# Designing a nanobody against a DUF1799 protein

A tryptophan on a short stretch of strand marks this site, beside helices bearing phenylalanine, leucine and methionine. The target is a DUF1799 domain-containing protein from Ascidiaceihabitans, and the binder is a nanobody.

Target sequence: MIVWAEHIPAFHAFLAVCGQWRAFEVDGRIVPIALDYTAARAGLKLAGIKIKPKVWADLQTIELAALKAMREKLK

Starting nanobody: QVQLVESGGGPVEAGGSLRLSCAASGRTDSIHAMAWFRQAPGKEREFLSVLLLEYNIISIADSVKGRFTMSRDPAKITVYLQMNGLKPEDTAVYYCAALRSPNYYGAVKPERYDDWGQGTQVTVSS

In silico complex, binder last:
């Protein structure tokens, strides 16, 4: 379990976009591979959330943690 | 129907520590996030921390980072709030809440949460 409270702006952005996963099917299982950045950017823009490059980098760190957790559940 | 029961509150001297627990029961398979909030007298409920169960991600509010830590018991839907370095301004009723939607948008806001415990009083004396 990962704690990254010092990245609150990135966490808020993640909450806005965390349903937008790109995935493909392997052996009957849906494997997420990344956030859909086009859909995520559109969602952030529509929600009025502006993020600086540092916050975007932190969001990608959150993305990787979420992917790890989702993939571990597939096992 | 999800029931939440907080425990572990009480009086504590400044600088001390407490560990709060929140045990969930009932339809716990419907829970997607669990969060801690607090409400001091005359104030609105304040977000403290949240666990996103799908992602195993915990976020802690900046106001308490470094002093408060959230954790979970994976065998049960039980979450903990470890509170260290307590100050008189931490005096409040502490609430556990559960989100029954897989849509986490706004999960730091109390109005997003479906189920609430009764709360446990934490009183920090100087």
């Amino acid at each position: 379990m990962i704690v990254w409270a010092e990245h609150i702006p990135a966490f808020h952005a993640f909450l806005a976009v965390c349903g937008q996963w790109r995935a493909f099917e392997v052996d009957g299982r849906i494997v997420p591979i990344a956030l859909d950045y086009t859909a995520a950017r559109a969602g952030l823009k529509l929600a009025g959330i502006k993020i600086k490059p540092k916050v975007w980098a932190d969001l990608q760190t959150i993305e990787l943690a979420a992917l790890k957790a989702m993939r571990e559940k597939l096992k | 129907q999800v029931q939440l029961v907080e425990s572990g509150g009480g009086p504590v001297e400044a600088g001390g520590s407490l560990r709060l627990s929140c045990a969930a029961s009932g339809r716990t398979d419907s829970i997607h996030a669990m969060a801690w909030f607090r409400q001091a007298p005359g104030k609105e409920r304040e977000f403290l921390s949240v666990l996103l169960l799908e992602y195993n991600i915990i976020s802690i509010a900046d106001s308490v980072k470094g002093r408060f830590t959230m954790s979970r018991d994976p065998a049960k839907i039980t979450v903990y709030l470890q509170m260290n370095g307590l100050k008189p301004e931490d005096t409040a009723v502490y609430y556990c809440a559960a989100l029954r939607s897989p849509n986490y948008y706004g999960a730091v806001k109390p109005e997003r949460y479906d189920d609430w415990g009764q709360g446990t009083q934490v009183t920090v004396s100087s």

All structures, and all judgments of whether binding rises or falls, are computed rather than measured. Nanobody numbering is sequential along the chain. Target residues are labelled as such, and all others are the binder's.

The starting design is our first lead. Its CDR2 lies across target Phe11 and Phe14 and pairs with the target's opening strand, while CDR3 covers the area around target Leu15.

## Candidate 1

Q: Imagine the current lead with Ile57His and Gly106Val. How would its affinity compare?

A: Predicted affinity is far lower, and no reliable pose emerges. In CDR2, Ile57 rests against target Trp4, Phe11, Phe14 and Ala66, greasy surroundings that may not suit polar histidine. Valine could also strain CDR3 where Gly106 grazes target Leu15.

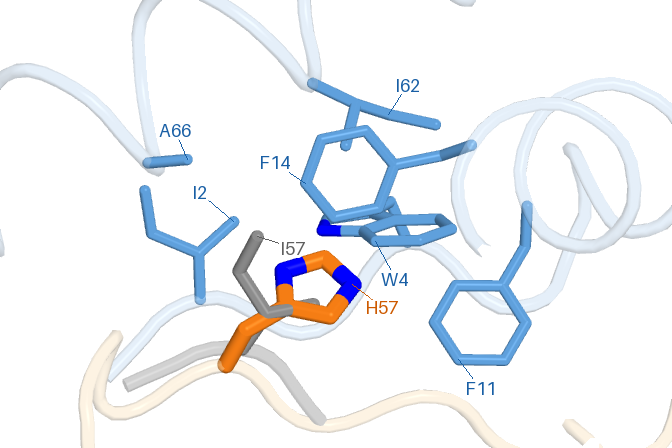
Ile57His, overlaid on the earlier pose near target Phe11 and Phe14, with the old side chain gray, the new orange and target residues blue. Throughout, dashed lines are the polar contacts of just the one model drawn; the text goes by what most predictions agree on, which may be fewer bonds.

## Candidate 2

Q: Tighter or looser binding after Ser59Leu and Tyr104Met?

A: Tighter, as modelled, and this becomes the current lead. Ser59 touches only target Phe11, whereas leucine also reaches target Val3 and Ile8, plausibly filling a nonpolar hollow. Tyr104 leans on target Cys18, which methionine merely brushes. Backbone pairing with the target strand also shifts, so credit is uncertain.

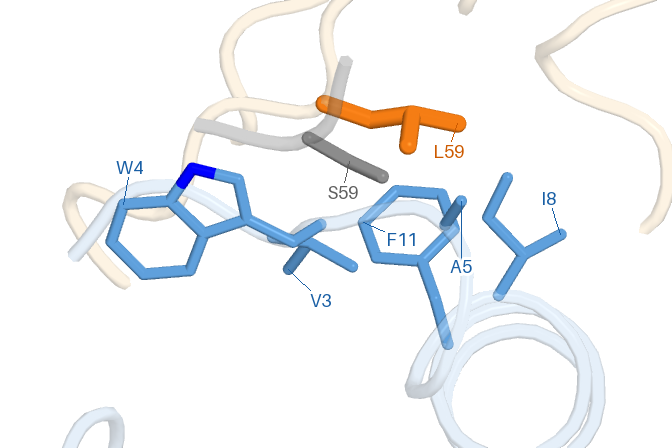
Ser59Leu beside target Val3, Ile8 and Phe11.

## Candidate 3

Q: Do Tyr55Ile, Ile58Leu and Asn103Tyr improve, impair or maintain binding?

A: They likely impair it severely, leaving no dependable pose. Tyr55 sits among target Phe14, Cys18, Trp21, Ala66 and Met70, a pocket that isoleucine may fill poorly. Ile58 pairs with the target strand, and Asn103 has no steady contact.

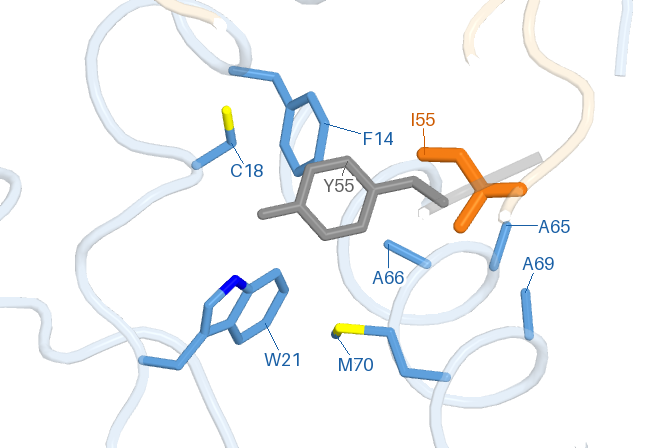
Tyr55Ile among target Phe14, Cys18, Trp21 and Met70.

## Candidate 4

Q: How would affinity compare with Glu54Leu, Tyr105Leu and Val108Leu?

A: It is predicted to be higher, and all three edits carry forward. Leu54 offers target Met70 an uncharged neighbor, and Leu108 adds target Phe11 to valine's contact with target His12. These may outweigh the narrower reach of Leu105, which keeps target Ala16 but leaves target Leu15 and Ile49.

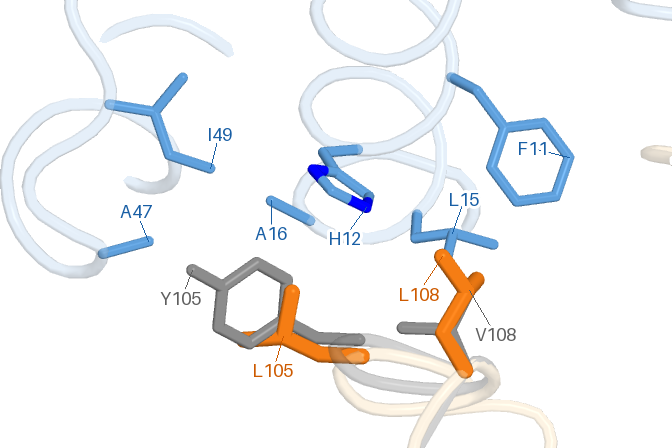
Tyr105Leu and Val108Leu near target Phe11, His12 and Ala16.

## Candidate 5

Q: Tighter or looser after Tyr55Phe, Met104Ile and Ala107Ile?

A: Looser, by prediction. Phe55 keeps the pocket contacts but lacks tyrosine's hydrogen bonds to target Trp21 and the target Cys18 backbone. Both isoleucines gain contacts, while Val50 loses target Phe11. Crowding is possible, but the contacts do not settle the cause.

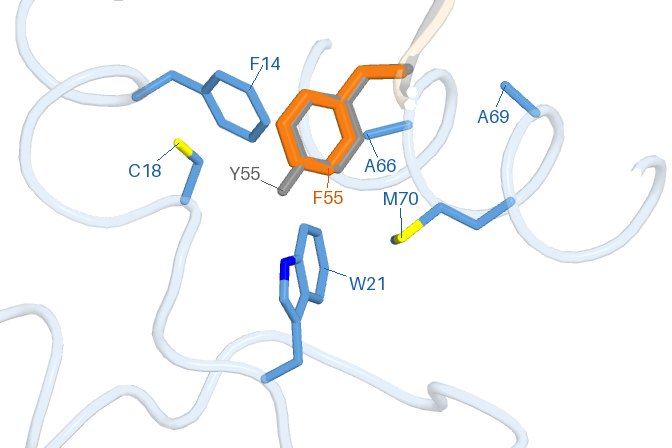
Tyr55Phe near target Phe14, Cys18 and Trp21.

## Candidate 6

Q: Do Tyr55Phe, Leu99Phe and Arg100Leu improve, impair or maintain binding?

A: They likely improve it, making this the current lead. Phe55 again packs without the hydrogen bonds, so the hydroxyl appears dispensable and the previous loss probably involves the isoleucines. Positions 99 and 100 make no steady target contact before or after. They may reshape CDR3, since Leu105 and Leu108 now meet target Leu15.

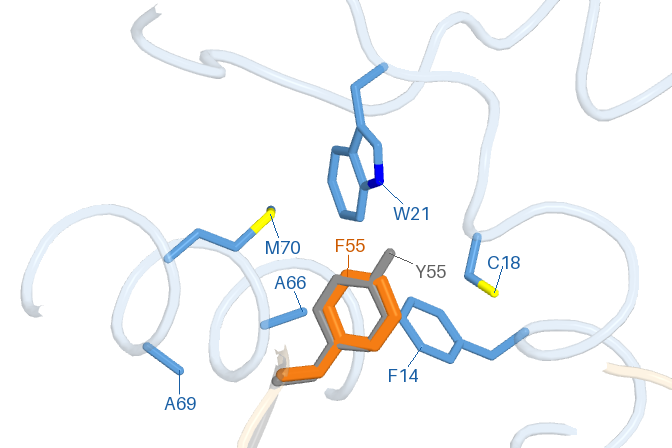
Tyr55Phe with target Trp21, Ala66 and Met70.

## Candidate 7

Q: What happens to affinity with Ile58Val, Leu59Val and Leu108Met?

A: Predicted affinity falls. The shorter Val59 loses target Val3 and Ile8, Val58 changes backbone partners, and Ile60 loses its hydrogen bond to target Val3. Met108 trades target Leu15 for target Phe11. A less secure strand pairing may contribute.

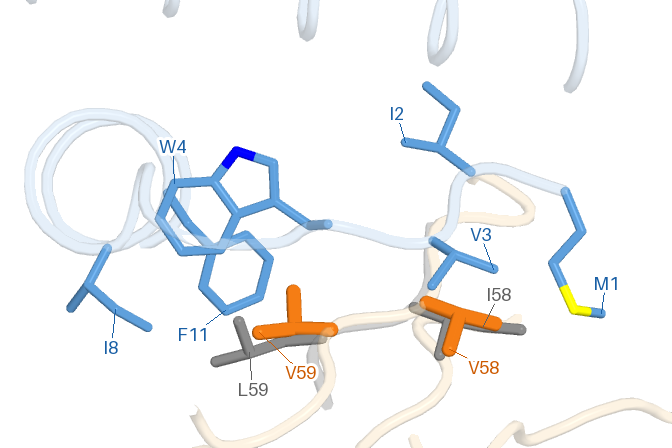
Ile58Val and Leu59Val beside target Ile2, Val3 and Ile8.

## Candidate 8

Q: Tighter or looser after Leu52Ile and Leu54Phe?

A: Much looser in the model. Leu52 spans target Phe11, Phe14 and Leu15, but isoleucine, which branches closer to the backbone, misses target Phe14. Phe54 packs against target Met70 and Lys73 but lacks the backbone hydrogen bond to the latter. Either edit could be responsible.

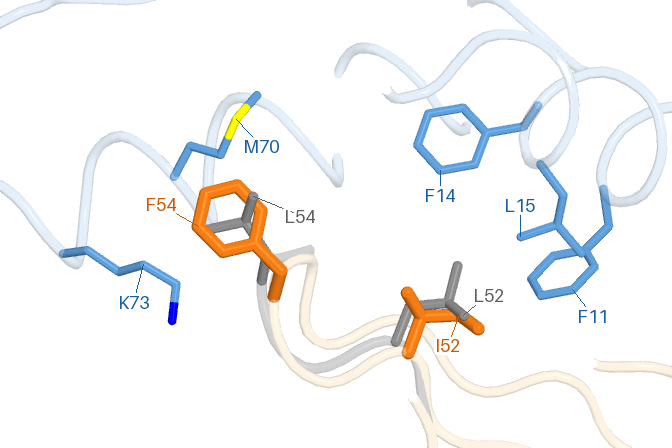
Leu52Ile and Leu54Phe with target Phe14, Met70 and Lys73.

## Candidate 9

Q: Do Phe55Arg and Asn56Asp improve, impair or maintain binding?

A: They likely impair it greatly, and the pose is uncertain. Arginine would bring charge into the largely nonpolar pocket by target Trp21, probably at a high cost. Aspartate adds another charge where Asn56 pairs with the backbone of target Met1.

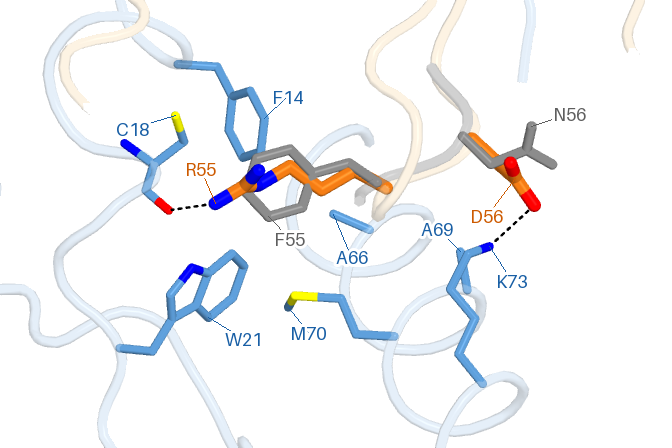
Phe55Arg and Asn56Asp near target Trp21, Met70 and Lys73.

## Candidate 10

Q: How would a version with Leu54Gln, Leu59Ser and Met104Tyr compare?

A: Its computed affinity is lower. Gln54 only skims target Met70, and Ser59 gives up target Val3 and Ile8. Tyr104 keeps methionine's partners, target Leu15 and Cys18, so lost nonpolar packing in CDR2 seems the likelier cause.

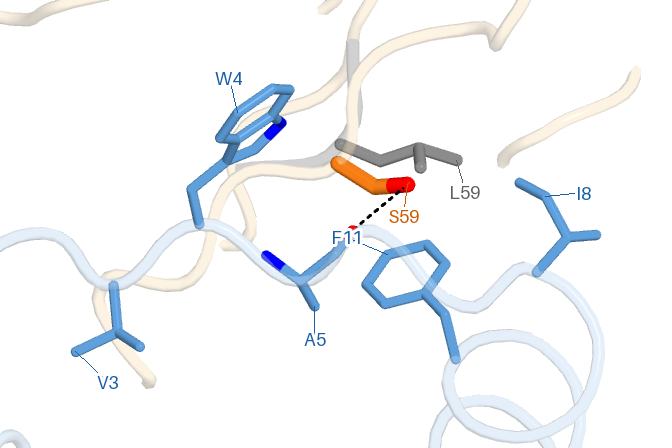
Leu59Ser near target Val3, Ile8 and Phe11.

## Candidate 11

Q: Tighter or looser after Leu54Ile, Leu105Glu and Leu108Met?

A: Far looser, as predicted. Leu105 covers target His12, Leu15 and Ala16, whereas charged glutamate hardly engages them. Met104 and Met108 also lose target Leu15, suggesting that uncovering it is costly. Ile54 retains target Met70 but loses the backbone bond to target Lys73.

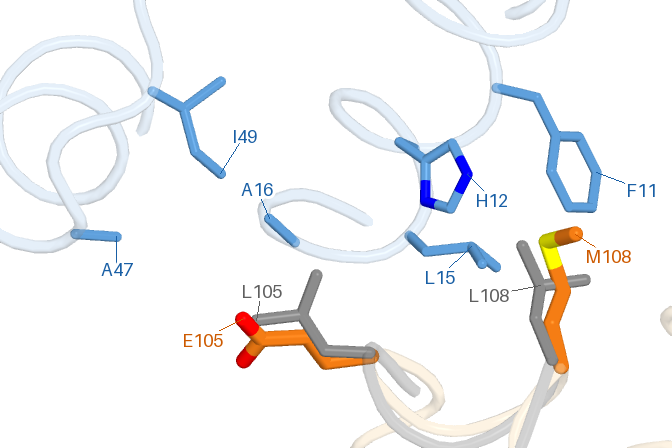
Leu105Glu and Leu108Met around target His12, Leu15 and Ala16.

## Candidate 12

Q: Do Leu54Val, Asn56Glu and Leu59Glu improve, impair or maintain binding?

A: They likely impair it. Glu56 gains a salt bridge to target Lys73, and Val54 still meets target Met70. However, backbone bonds to target Met1 and Val3 disappear, and Glu59 puts charge against target Ile8 and Phe11. The salt bridge apparently cannot compensate.

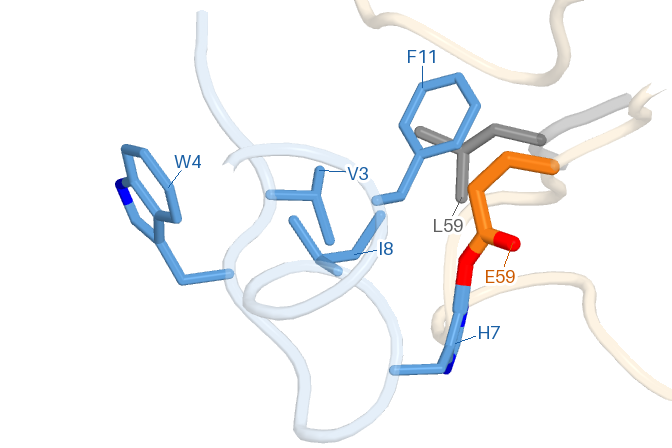
Leu59Glu beside target Val3, Ile8 and Phe11.

## Candidate 13

Q: How does affinity respond to Phe55Ser and Ile57Val?

A: It is expected to drop sharply. Ser55 cannot reach target Cys18, Trp21 or Met70, and Val57 exchanges target Phe14 and Ala66 for target Ile62. Shrinking both side chains probably leaves the interface underfilled.

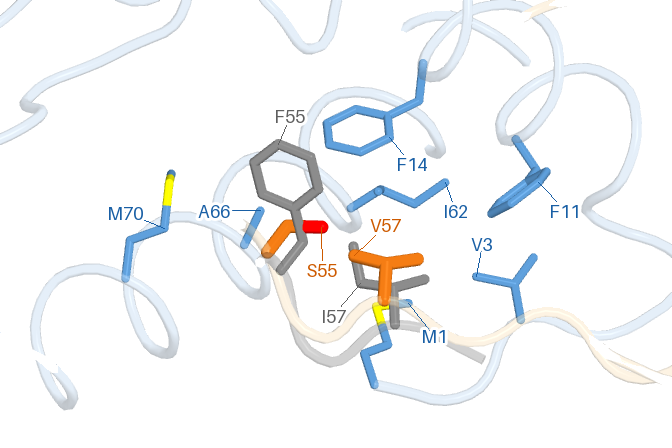
Phe55Ser and Ile57Val near target Phe11, Phe14 and Ala66.

## Candidate 14

Q: Tighter or looser after Phe55Ile, Ile58Met and Leu59Thr?

A: Much looser in the prediction. Ile55 loses target Cys18 and Trp21, and the strand pairing slides, with Met58 bonding to target Val3 and Ala5. Thr59 gains a hydrogen bond to the target Ala5 backbone but loses target Val3. Nonpolar character alone seems insufficient at position 55.

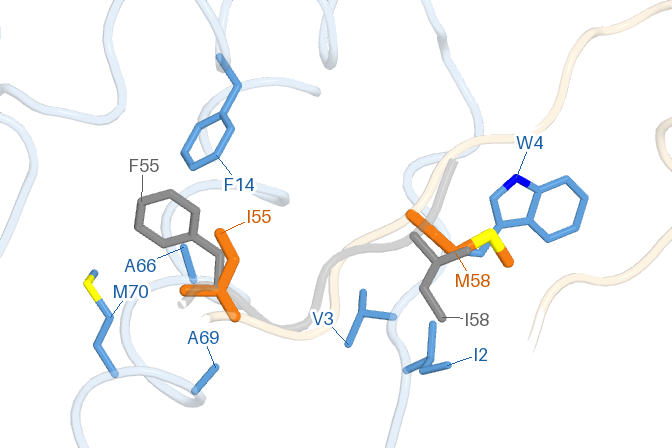
Phe55Ile and Ile58Met with target Val3, Phe14 and Met70.

## Candidate 15

Q: Do Phe55Leu, Ile58Val and Leu59Glu improve, impair or maintain binding?

A: They likely impair it badly, with no trustworthy pose. Leucine removes the ring from the pocket by target Trp21, valine trims a strand-pairing residue, and glutamate brings charge to a nonpolar patch. Their effects cannot be separated.

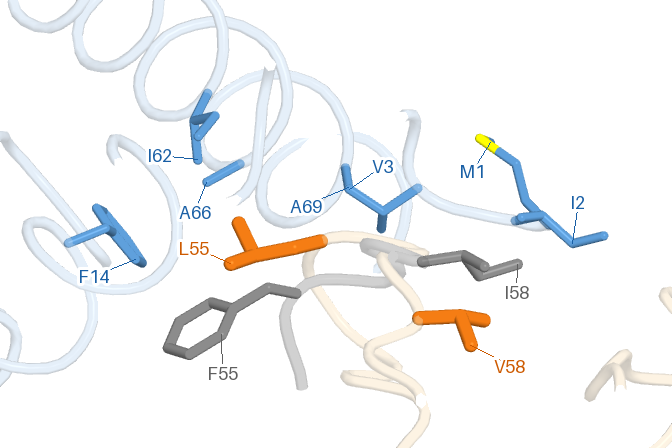
Phe55Leu and Ile58Val near target Ile2, Phe14 and Ala66.

## Candidate 16

Q: Imagine the current lead with Asn56Leu, Leu105Arg and Leu108Arg. How would its affinity compare?

A: Predicted affinity is far lower, and the binder cannot be placed with confidence. Both replaced leucines cover target Leu15, which is probably a poor partner for charged arginines. Leu56 might also disturb the backbone pairing with target Met1.

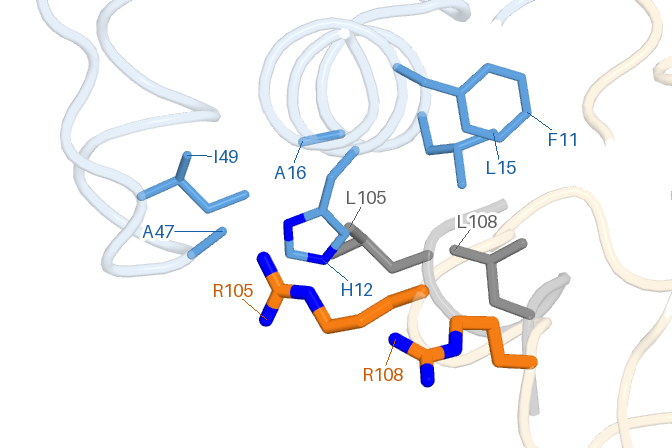
Leu105Arg and Leu108Arg, overlaid on the earlier pose near target His12 and Leu15.

## The final design

Candidate 6 is the best overall, with a confidently modelled interface and far better predicted binding than the start. It carries Glu54Leu, Tyr55Phe, Ser59Leu, Leu99Phe, Arg100Leu, Tyr104Met, Tyr105Leu and Val108Leu.

Final sequence: QVQLVESGGGPVEAGGSLRLSCAASGRTDSIHAMAWFRQAPGKEREFLSVLLLLFNIILIADSVKGRFTMSRDPAKITVYLQMNGLKPEDTAVYYCAAFLSPNMLGALKPERYDDWGQGTQVTVSS

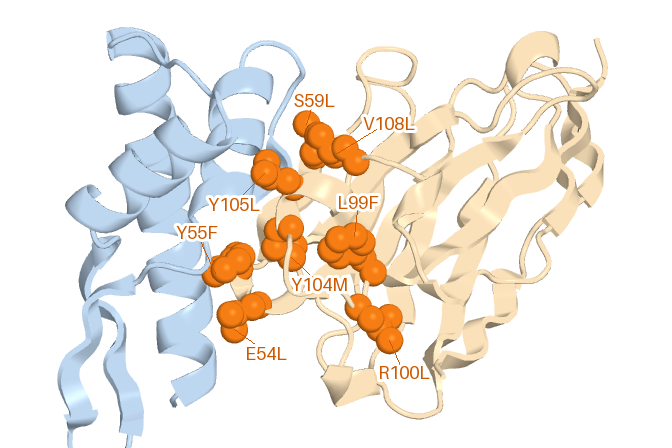
The final complex, target pale blue and binder pale orange, with side chains that differ from the start as orange spheres.

## What this target wants

Because the edits come in groups, these preferences are inferences. The predictions favor an aromatic ring at binder position 55, between target Phe14, Trp21 and Met70, with no need for a hydroxyl. They favor Leu52 and Ile57 over target Phe11 and Phe14, Leu54 against target Met70, and Leu59 reaching target Val3 and Ile8. Asn56, Ile58 and Ile60 supply backbone pairing with the target's opening strand, while Met104, Leu105 and Leu108 give nonpolar cover to target Leu15.

The predictions disfavor removing the ring at 55, shrinking the side chains at 57 or 59, shifting the final strand pairing, and placing charge at 55, 59, 105 or 108.